Fitting a helical minibinder to an FkbM methyltransferase domain

The surface we are looking at combines a cluster of acidic side chains with an exposed methionine, a tryptophan and several tyrosine-bearing loops. It belongs to our target, a methyltransferase FkbM domain-containing protein, and it is covered by a 68-residue binder with three helices.

Here is the target: MSLDFENIFHKYQLKIQGIIHIGAHYGQEYEIYQNYQIPNLVFFEPLSHNFEILQGHVGNTTSNTRLFQKALGNDNKKIKMYVERANKGMSSSILKPNKHLEQYPQIVFDSEEIVDMVRLDDILEDKENYNFIVIDVQGYELEVFKGSQETLKTIDYIITEVNREELYENCARVEQLDEFLGEFDFKRVETNWEGETWGDAFYLKGNL

And here is the starting binder: DIFREEFLEMLKYLEENGIIDLFTEDEKKILESILEEFEKAGDKDEVRAYRRFRKFVRHVFARLRNAR

A model of the two together, with the target as the first chain:
């Protein structure tokens, strides 16, 4: 079963000042956020095809909704993302796929895109307007958090994808996220494993 | 609607290229659950179903790329 925003909102009685949505894809959650009258939204999506759809979906909307065509990480640089064109970018990642691609010729990894990576701490100027991070960057979550250490000081809530194993080479396991976020007084209070190796988790800051 | 259209297009791609035959039994059950959620969906459940599907595809393809 997937962890979902509405259930978490009601169960924990969230008080949301703003949401930082990292790995926004098409911005699928935008209407849900509007229904909850979330006053500040910022979306990060690095891939140009996805960002165009996101912008068409969210653009020309309410004030305090911002979009950045950036990947987040712990450095400011241009990086390569690996894109499977056949699945419309659903399996795109900063993390390089492993060497076994030839084993399944039905699965073609046929495209790369150069994107701008920035640190969240360096791009987000009005950090106090946001207290909730929603993140799905396909295994790069720990590096995003490493670039977000000042922002994390004012975050109350995190929903993140978690992994039991290094599904992508060097992607963080849930225990590594727990350790890092624990340094900012976050505790993992909900975990929902959809598959054997992947799921979603909800973290709260420890002043509960 | 765009999310349902993307789901159906991708499902067709997976079936036509024989990729579903590579899924584990657990993965087939997850896909069935996602399909059921799409069939029952109101607008908010369609967004959740689409998010589940996107993550599912990503993880299945990663498993297939990493298999020995």
């Amino acid at each position: 079963m997937s962890l979902d925003f509405e259930n978490i909102f009601h169960k924990y009685q969230l008080k949301i000042q703003g949401i930082i949505h990292i790995g926004a894809h098409y911005g699928q959650e935008y209407e849900i956020y509007q229904n909850y009258q979330i006053p500040n939204l910022v979306f990060f999506e690095p891939l140009s095809h996805n960002f165009e759809i996101l912008q068409g979906h969210v653009g020309n909307t309410t004030s305090n909704t911002r979009l950045f065509q950036k990947a987040l990480g712990n450095d400011n640089k241009k990086i390569k993302m690996y894109v499977e064109r056949a699945n419309k970018g659903m399996s795109s990642s900063i993390l390089k796929p492993n060497k076994h691609l030839e084993q399944y010729p039905q699965i073609v990894f046929d495209s790369e895109e150069i994107v701008d990576m920035v640190r969240l701490d360096d791009i987000l100027e009005d950090k106090e307007n946001y207290n909730f991070i929603v993140i799905d960057v396909q295994g790069y979550e720990l590096e995003v958090f490493k670039g977000s250490q000042e922002t994390l000081k004012t975050i109350d809530y995190i929903i993140t994808e978690v992994n039991r194993e290094e599904l992508y080479e060097n992607c963080a396991r849930v225990e590594q996220l727990d350790e890092f976020l624990g340094e900012f007084d976050f505790k993992r209070v909900e975990t929902n494993w959809e598959g054997e190796t992947w799921g979603d988790a909800f973290y709260l800051k420890g002043n509960l | 609607d765009i999310f349902r259209e993307e789901f159906l297009e991708m499902l067709k791609y997976l079936e036509e290229n024989g990729i579903i035959d590579l899924f584990t039994e657990d993965e087939k059950k997850i896909l069935e659950s996602i399909l059921e959620e799409f069939e029952k969906a109101g607008d908010k459940d369609e967004v959740r179903a689409y998010r589940r599907f996107r993550k599912f595809v990503r993880h299945v393809f990663a498993r297939l790329r990493n298999a020995r």

Every structure and binding effect that follows, however believable, is computed rather than measured. Each candidate adds a few swaps to the current lead, initially the starting binder, and is judged against it.

We begin with F3Y/E6D/M10R, which leaves computed binding about level. All three swaps lie in helix 1. Binder D6 trades contact with target Y26 for a salt bridge to target K88. Binder R10 hydrogen-bonds to target N87 but brings its positive charge near that same lysine. Gains and costs may cancel, and we keep the starting binder.

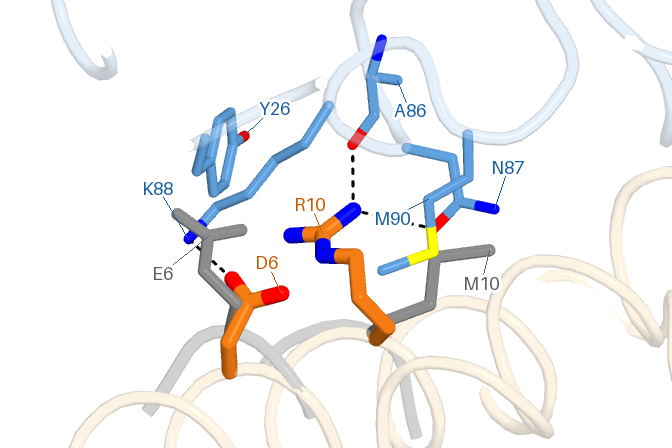
M10R and E6D, with old side chains in gray, new ones in orange and target residues, including Y26, N87 and K88, in blue. These views use one predicted model apiece and draw its polar contacts as dashes; the description keeps to bonds found in a majority of the models.

Next, E6D/Y50F/R68Q is favored by the calculation. This time binder D6 stays against target Y26 and adds a hydrogen bond, while binder I2 gains contact with target Y26 and H57. In helix 3, F50 sheds a hydroxyl but still meets target H25, Q28 and M90, and Q68 at the tail remains peripheral. A better seated helix 1 is a plausible reason, though no swap is isolated. All three carry forward into the current lead.

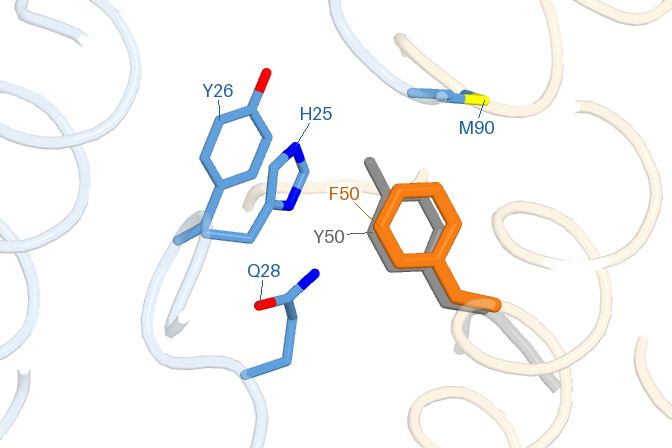
Y50F beside target H25, Y26, Q28 and M90.

With F3Y/M10R/Y13F/R51K, computed binding goes down. Without its hydroxyl, binder residue 13 loses a hydrogen bond to the backbone of target Q106, and R10 only grazes target N87 and M90, where methionine rested. In helix 3, K51 exchanges arginine's hydrogen bonds to target S2 and L3 for a salt bridge to target E29, apparently too little compensation.

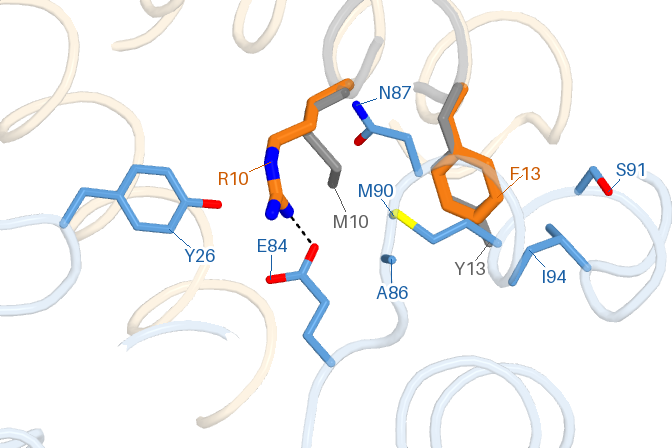
M10R and Y13F near target A86, N87 and M90.

The candidate I2L/D6E/L22E/V47I is predicted to be harmful. Binder E6 keeps the bond to target Y26, and E22, in a loop, gains one to target Y104. But L2 lets go of target Y26 and H57, and I47 in helix 3 loses target E29 and I32. Even similar hydrophobic side chains differ in shape, which may matter here.

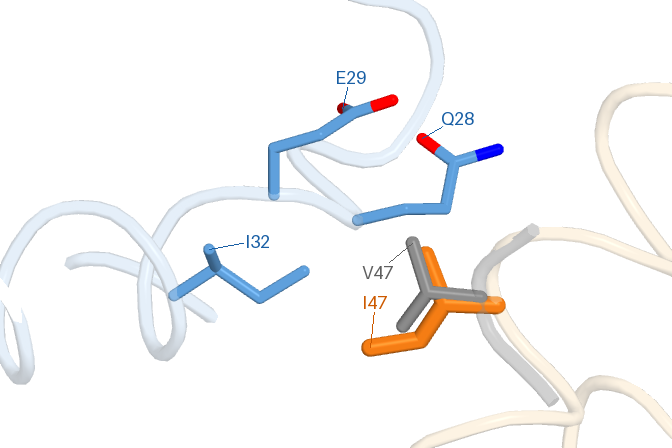
V47I with target Q28, E29 and I32.

M10R/K12E/R65A is predicted to be harmless, with no gain, so the current lead stays. Near the end of helix 3, A65 gives up a salt bridge to target E84, but still touches target L101 and bonds through its backbone to target N98. Binder R10 stays against target N87 and M90, and residue 12 has no lasting contact either way. That salt bridge looks dispensable.

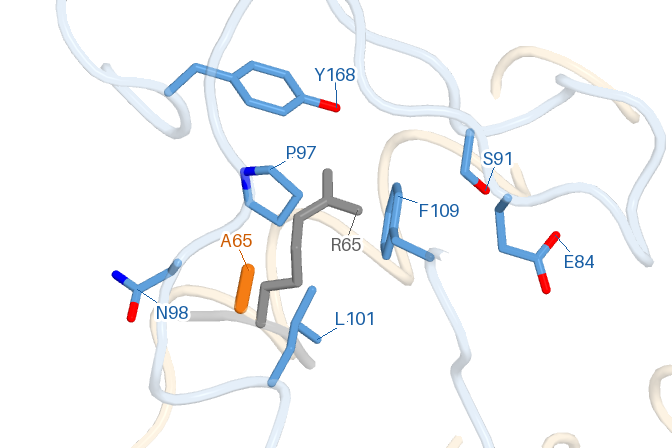
R65A among target E84, N98 and L101.

The calculation disfavors E9A/M10R/R51K. Alanine removes the salt bridge from binder residue 9 to target K88, R10 loses target M90, and K51 again leaves target S2 and L3 for E29. Since M10R also appears in neutral candidates, suspicion falls more on the other two swaps.

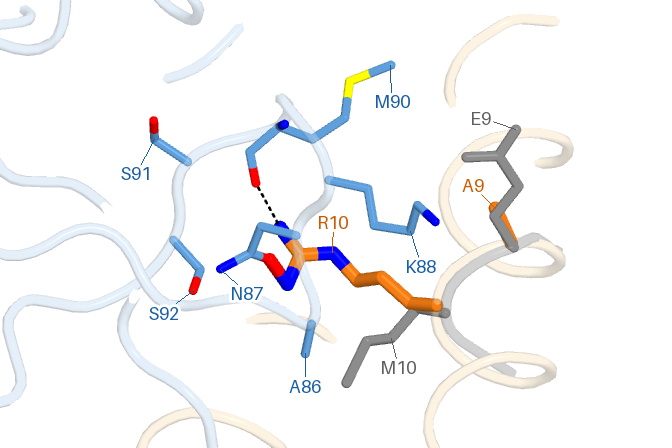
M10R and E9A near target N87, K88 and M90.

For F50M/R52L/F53L/K55E, all in helix 3, computed binding goes down sharply. Binder K55 had paired with target D200, whereas glutamate faces the like charges of target D136, E161 and D200. L52 cannot keep the salt bridge to target E194, and replacing both phenylalanines removes their contacts with target M90. Repulsion and lost packing probably compound each other.

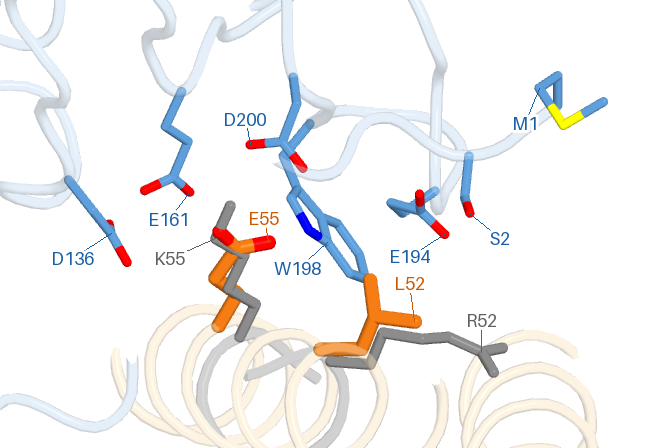
K55E and R52L with target D136, E161, E194 and D200.

I2V/F3Y/I30E/R48K is strongly disfavored by the calculation. Binder K48 preserves the salt bridge to target D4, but the shorter V2 loses target Y26 and H57. In helix 2, I30 had lain against target E194 and W198, while glutamate only brushes E194. An acid is plausibly a poor partner for another acid and an aromatic ring.

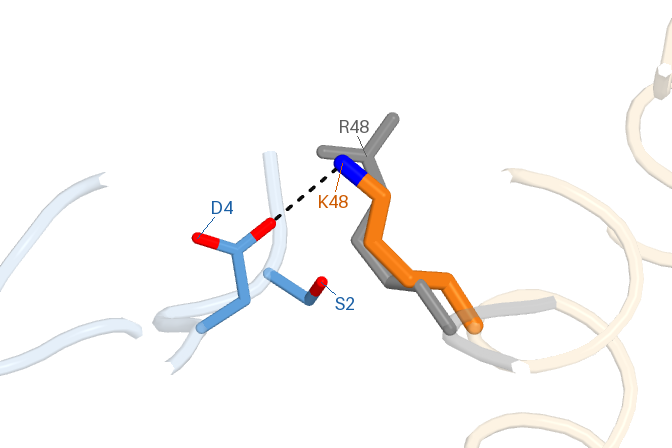
R48K beside target S2 and D4.

Now take M10Y/Y13M/F56N/R58M, which lowers computed binding. Binder Y10 gains hydrogen bonds to target E84, N87 and S91, and N56 still touches target W198. However, M13 disengages, and M58 in helix 3 keeps its contacts with target S91 and Q138 without arginine's salt bridges to target D136 and E161. Filling that space may not be enough without the charge.

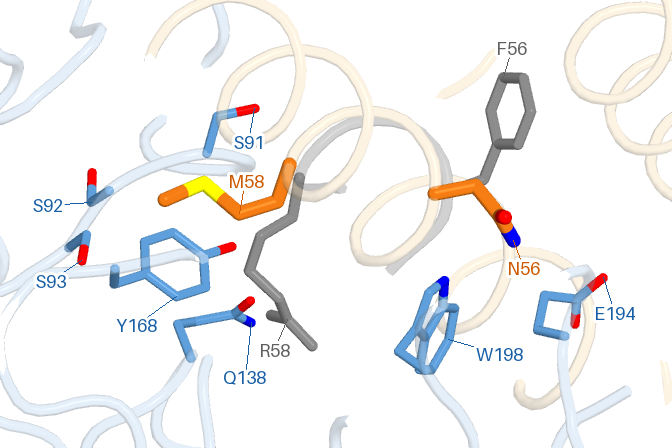
R58M and F56N with target S91, Q138, Y168 and W198.

D26M/R58A/F61Y is also predicted to be harmful. Binder M26, in helix 2, removes a like charge near target E196, and Y61 in helix 3 adds contact with target E84 and S91. Both sound attractive, but A58 forfeits the bridges to target D136 and E161. Two different backgrounds now suggest that this arginine matters.

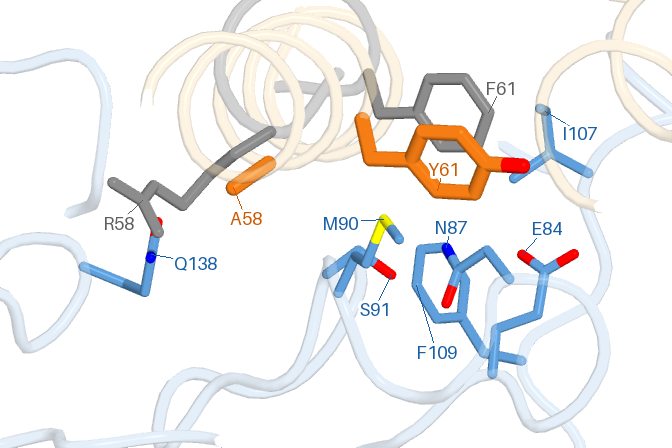
R58A and F61Y near target E84, S91, I107 and Q138.

Computed binding falls with I2L/Y13V/R51M. Binder L2 finds target I53 and H57, but V13 cannot make tyrosine's hydrogen bond to target Q106. M51 rests against target Q28 instead of bonding to target S2 and L3. Losing these polar links is a reasonable explanation.

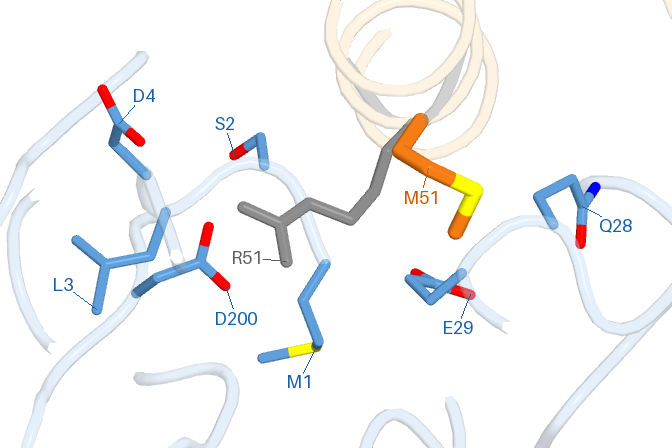
R51M with target S2, L3, Q28 and E29.

D26P/F50Y/R52A/K55N is predicted to be very harmful. Binder P26 makes no lasting contact, and Y50 keeps the same neighbors as phenylalanine. The conspicuous change is that A52 and N55 lose the salt bridges to target E194 and D200. No acid is introduced here, so simply neutralizing this stretch may be costly.

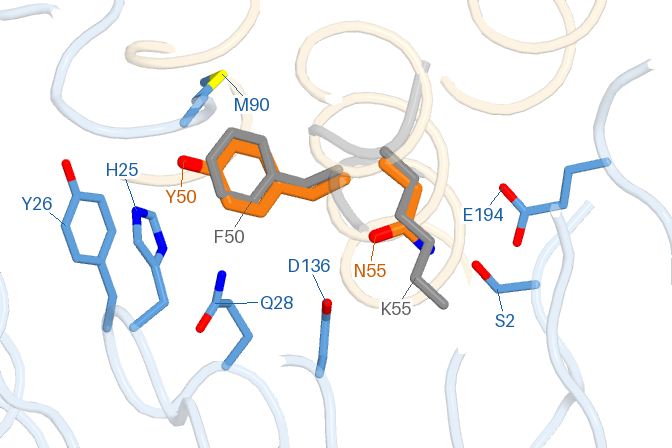
F50Y and K55N near target H25, M90, D136 and E194.

The calculation is essentially indifferent to L22K/L64R/A67Q. Binder K22 touches target Y104 as leucine did, R64 moves from target I107 to L101 and Y104, hydrogen-bonding to the tyrosine, and Q67 stays free. This edge seems to tolerate long polar side chains, but the swaps are not kept.

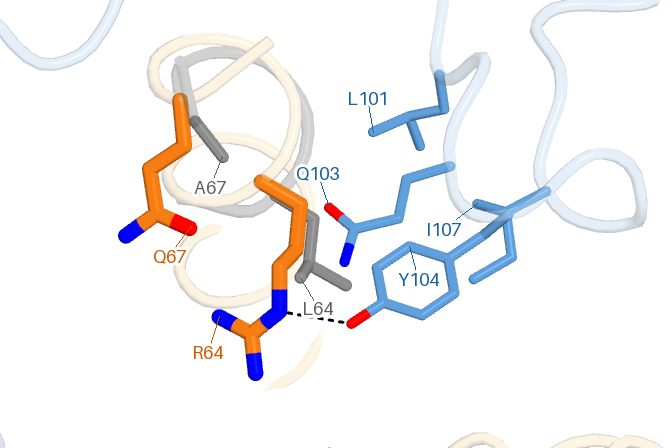
L64R and A67Q beside target L101, Q103, Y104 and I107.

With D6L/F50Y/R52Y/F56V, computed binding drops steeply. Binder L6 cannot hydrogen-bond to target Y26, and the small V56 scarcely reaches target W198. Y52 replaces the salt bridge to target E194 with a hydrogen bond. Y50 does gain a bond to target H25, but the scattered losses seem to outweigh it.

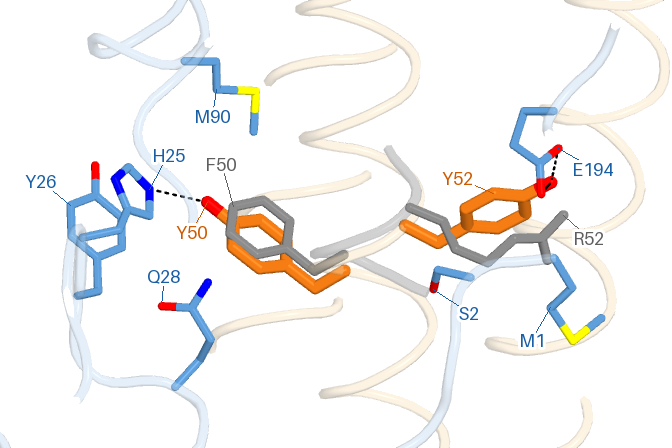
F50Y and R52Y with target M1, H25, M90 and E194.

R52M/R54E/V57M is disfavored by the calculation. Binder M52 loses the salt bridge to target E194. E54 keeps target H25 but loses target M90, and M57 keeps M90 but loses target N87. Helix 3 also becomes less positive, which probably suits this acidic surface poorly.

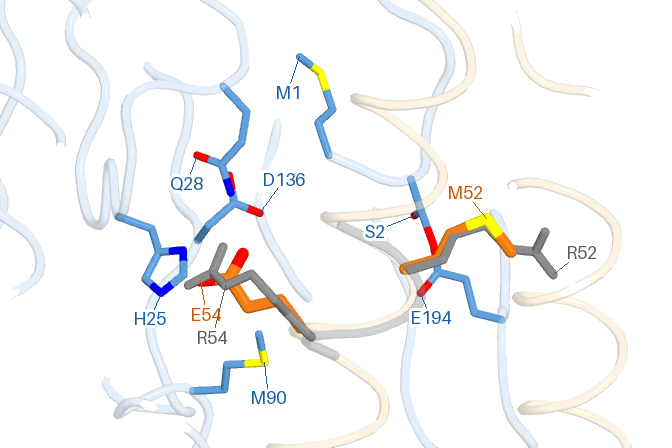
R54E and R52M near target H25, M90, D136 and E194.

For F3Y/I30V/D45S/R65A, computed binding goes up. Binder Y3 retains target Y26 and Q28, V30 retains target E194 and W198, and S45 remains off the interface. A65 keeps only target L101, while binder D26 gains a hydrogen bond to the backbone of target E196. These contacts do not clearly explain the gain, and F3Y and R65A have both appeared without one. All four swaps join the current lead.

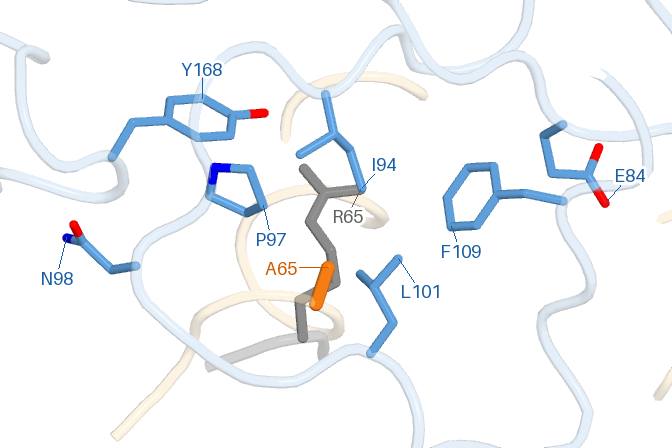
R65A with target E84, P97, L101 and F109.

Against that lead, E9M/Y13F/K55R/F61L is predicted to be harmful. Binder R55 bridges to both target D136 and D200, and M9 reaches target N87. Yet F13 loses the hydrogen bond that tyrosine now makes to target E84, and L61 shifts from E84 to target I107. Those losses may be responsible, and an extra salt bridge is evidently no guarantee.

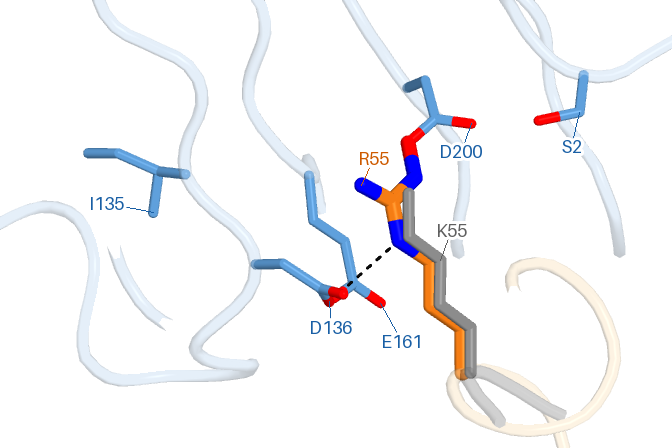
K55R beside target D136, E161 and D200.

The best design overall carries F3Y/E6D/I30V/D45S/Y50F/R65A/R68Q, and the calculation strongly favors it over the start, with a confidently modelled interface. Its sequence is: DIYREDFLEMLKYLEENGIIDLFTEDEKKVLESILEEFEKAGDKSEVRAFRRFRKFVRHVFARLANAQ

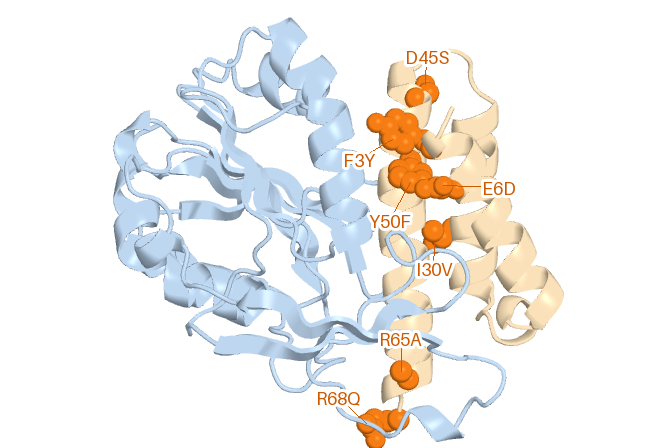
The final complex, with the target in pale blue, the binder in pale orange and side chains that differ from the start as orange spheres.

So what does this target want? Because swaps always come in groups, each assignment is an inference. Above all, the predictions favor a positive face on helix 3. In the final model, binder R51 pairs with target E29 and D136, R52 with target E194, R54 with target D136, K55 with target D200, and R58 with target D136 and E161. Around those charges they favor hydrophobic packing, with binder F50 and F53 on target M90, and binder F56 and a branched aliphatic residue at 30 on target W198.

On helix 1, they favor isoleucine at 2 and aspartate at 6 against target Y26, and a tyrosine at 13 that can hydrogen-bond. Binder positions 64, 65 and 67 look more forgiving. What the predictions discourage is neutralizing or reversing the central positive charges, shrinking the aromatic side chains among them, placing an acid at 30, or removing the hydroxyl at 13.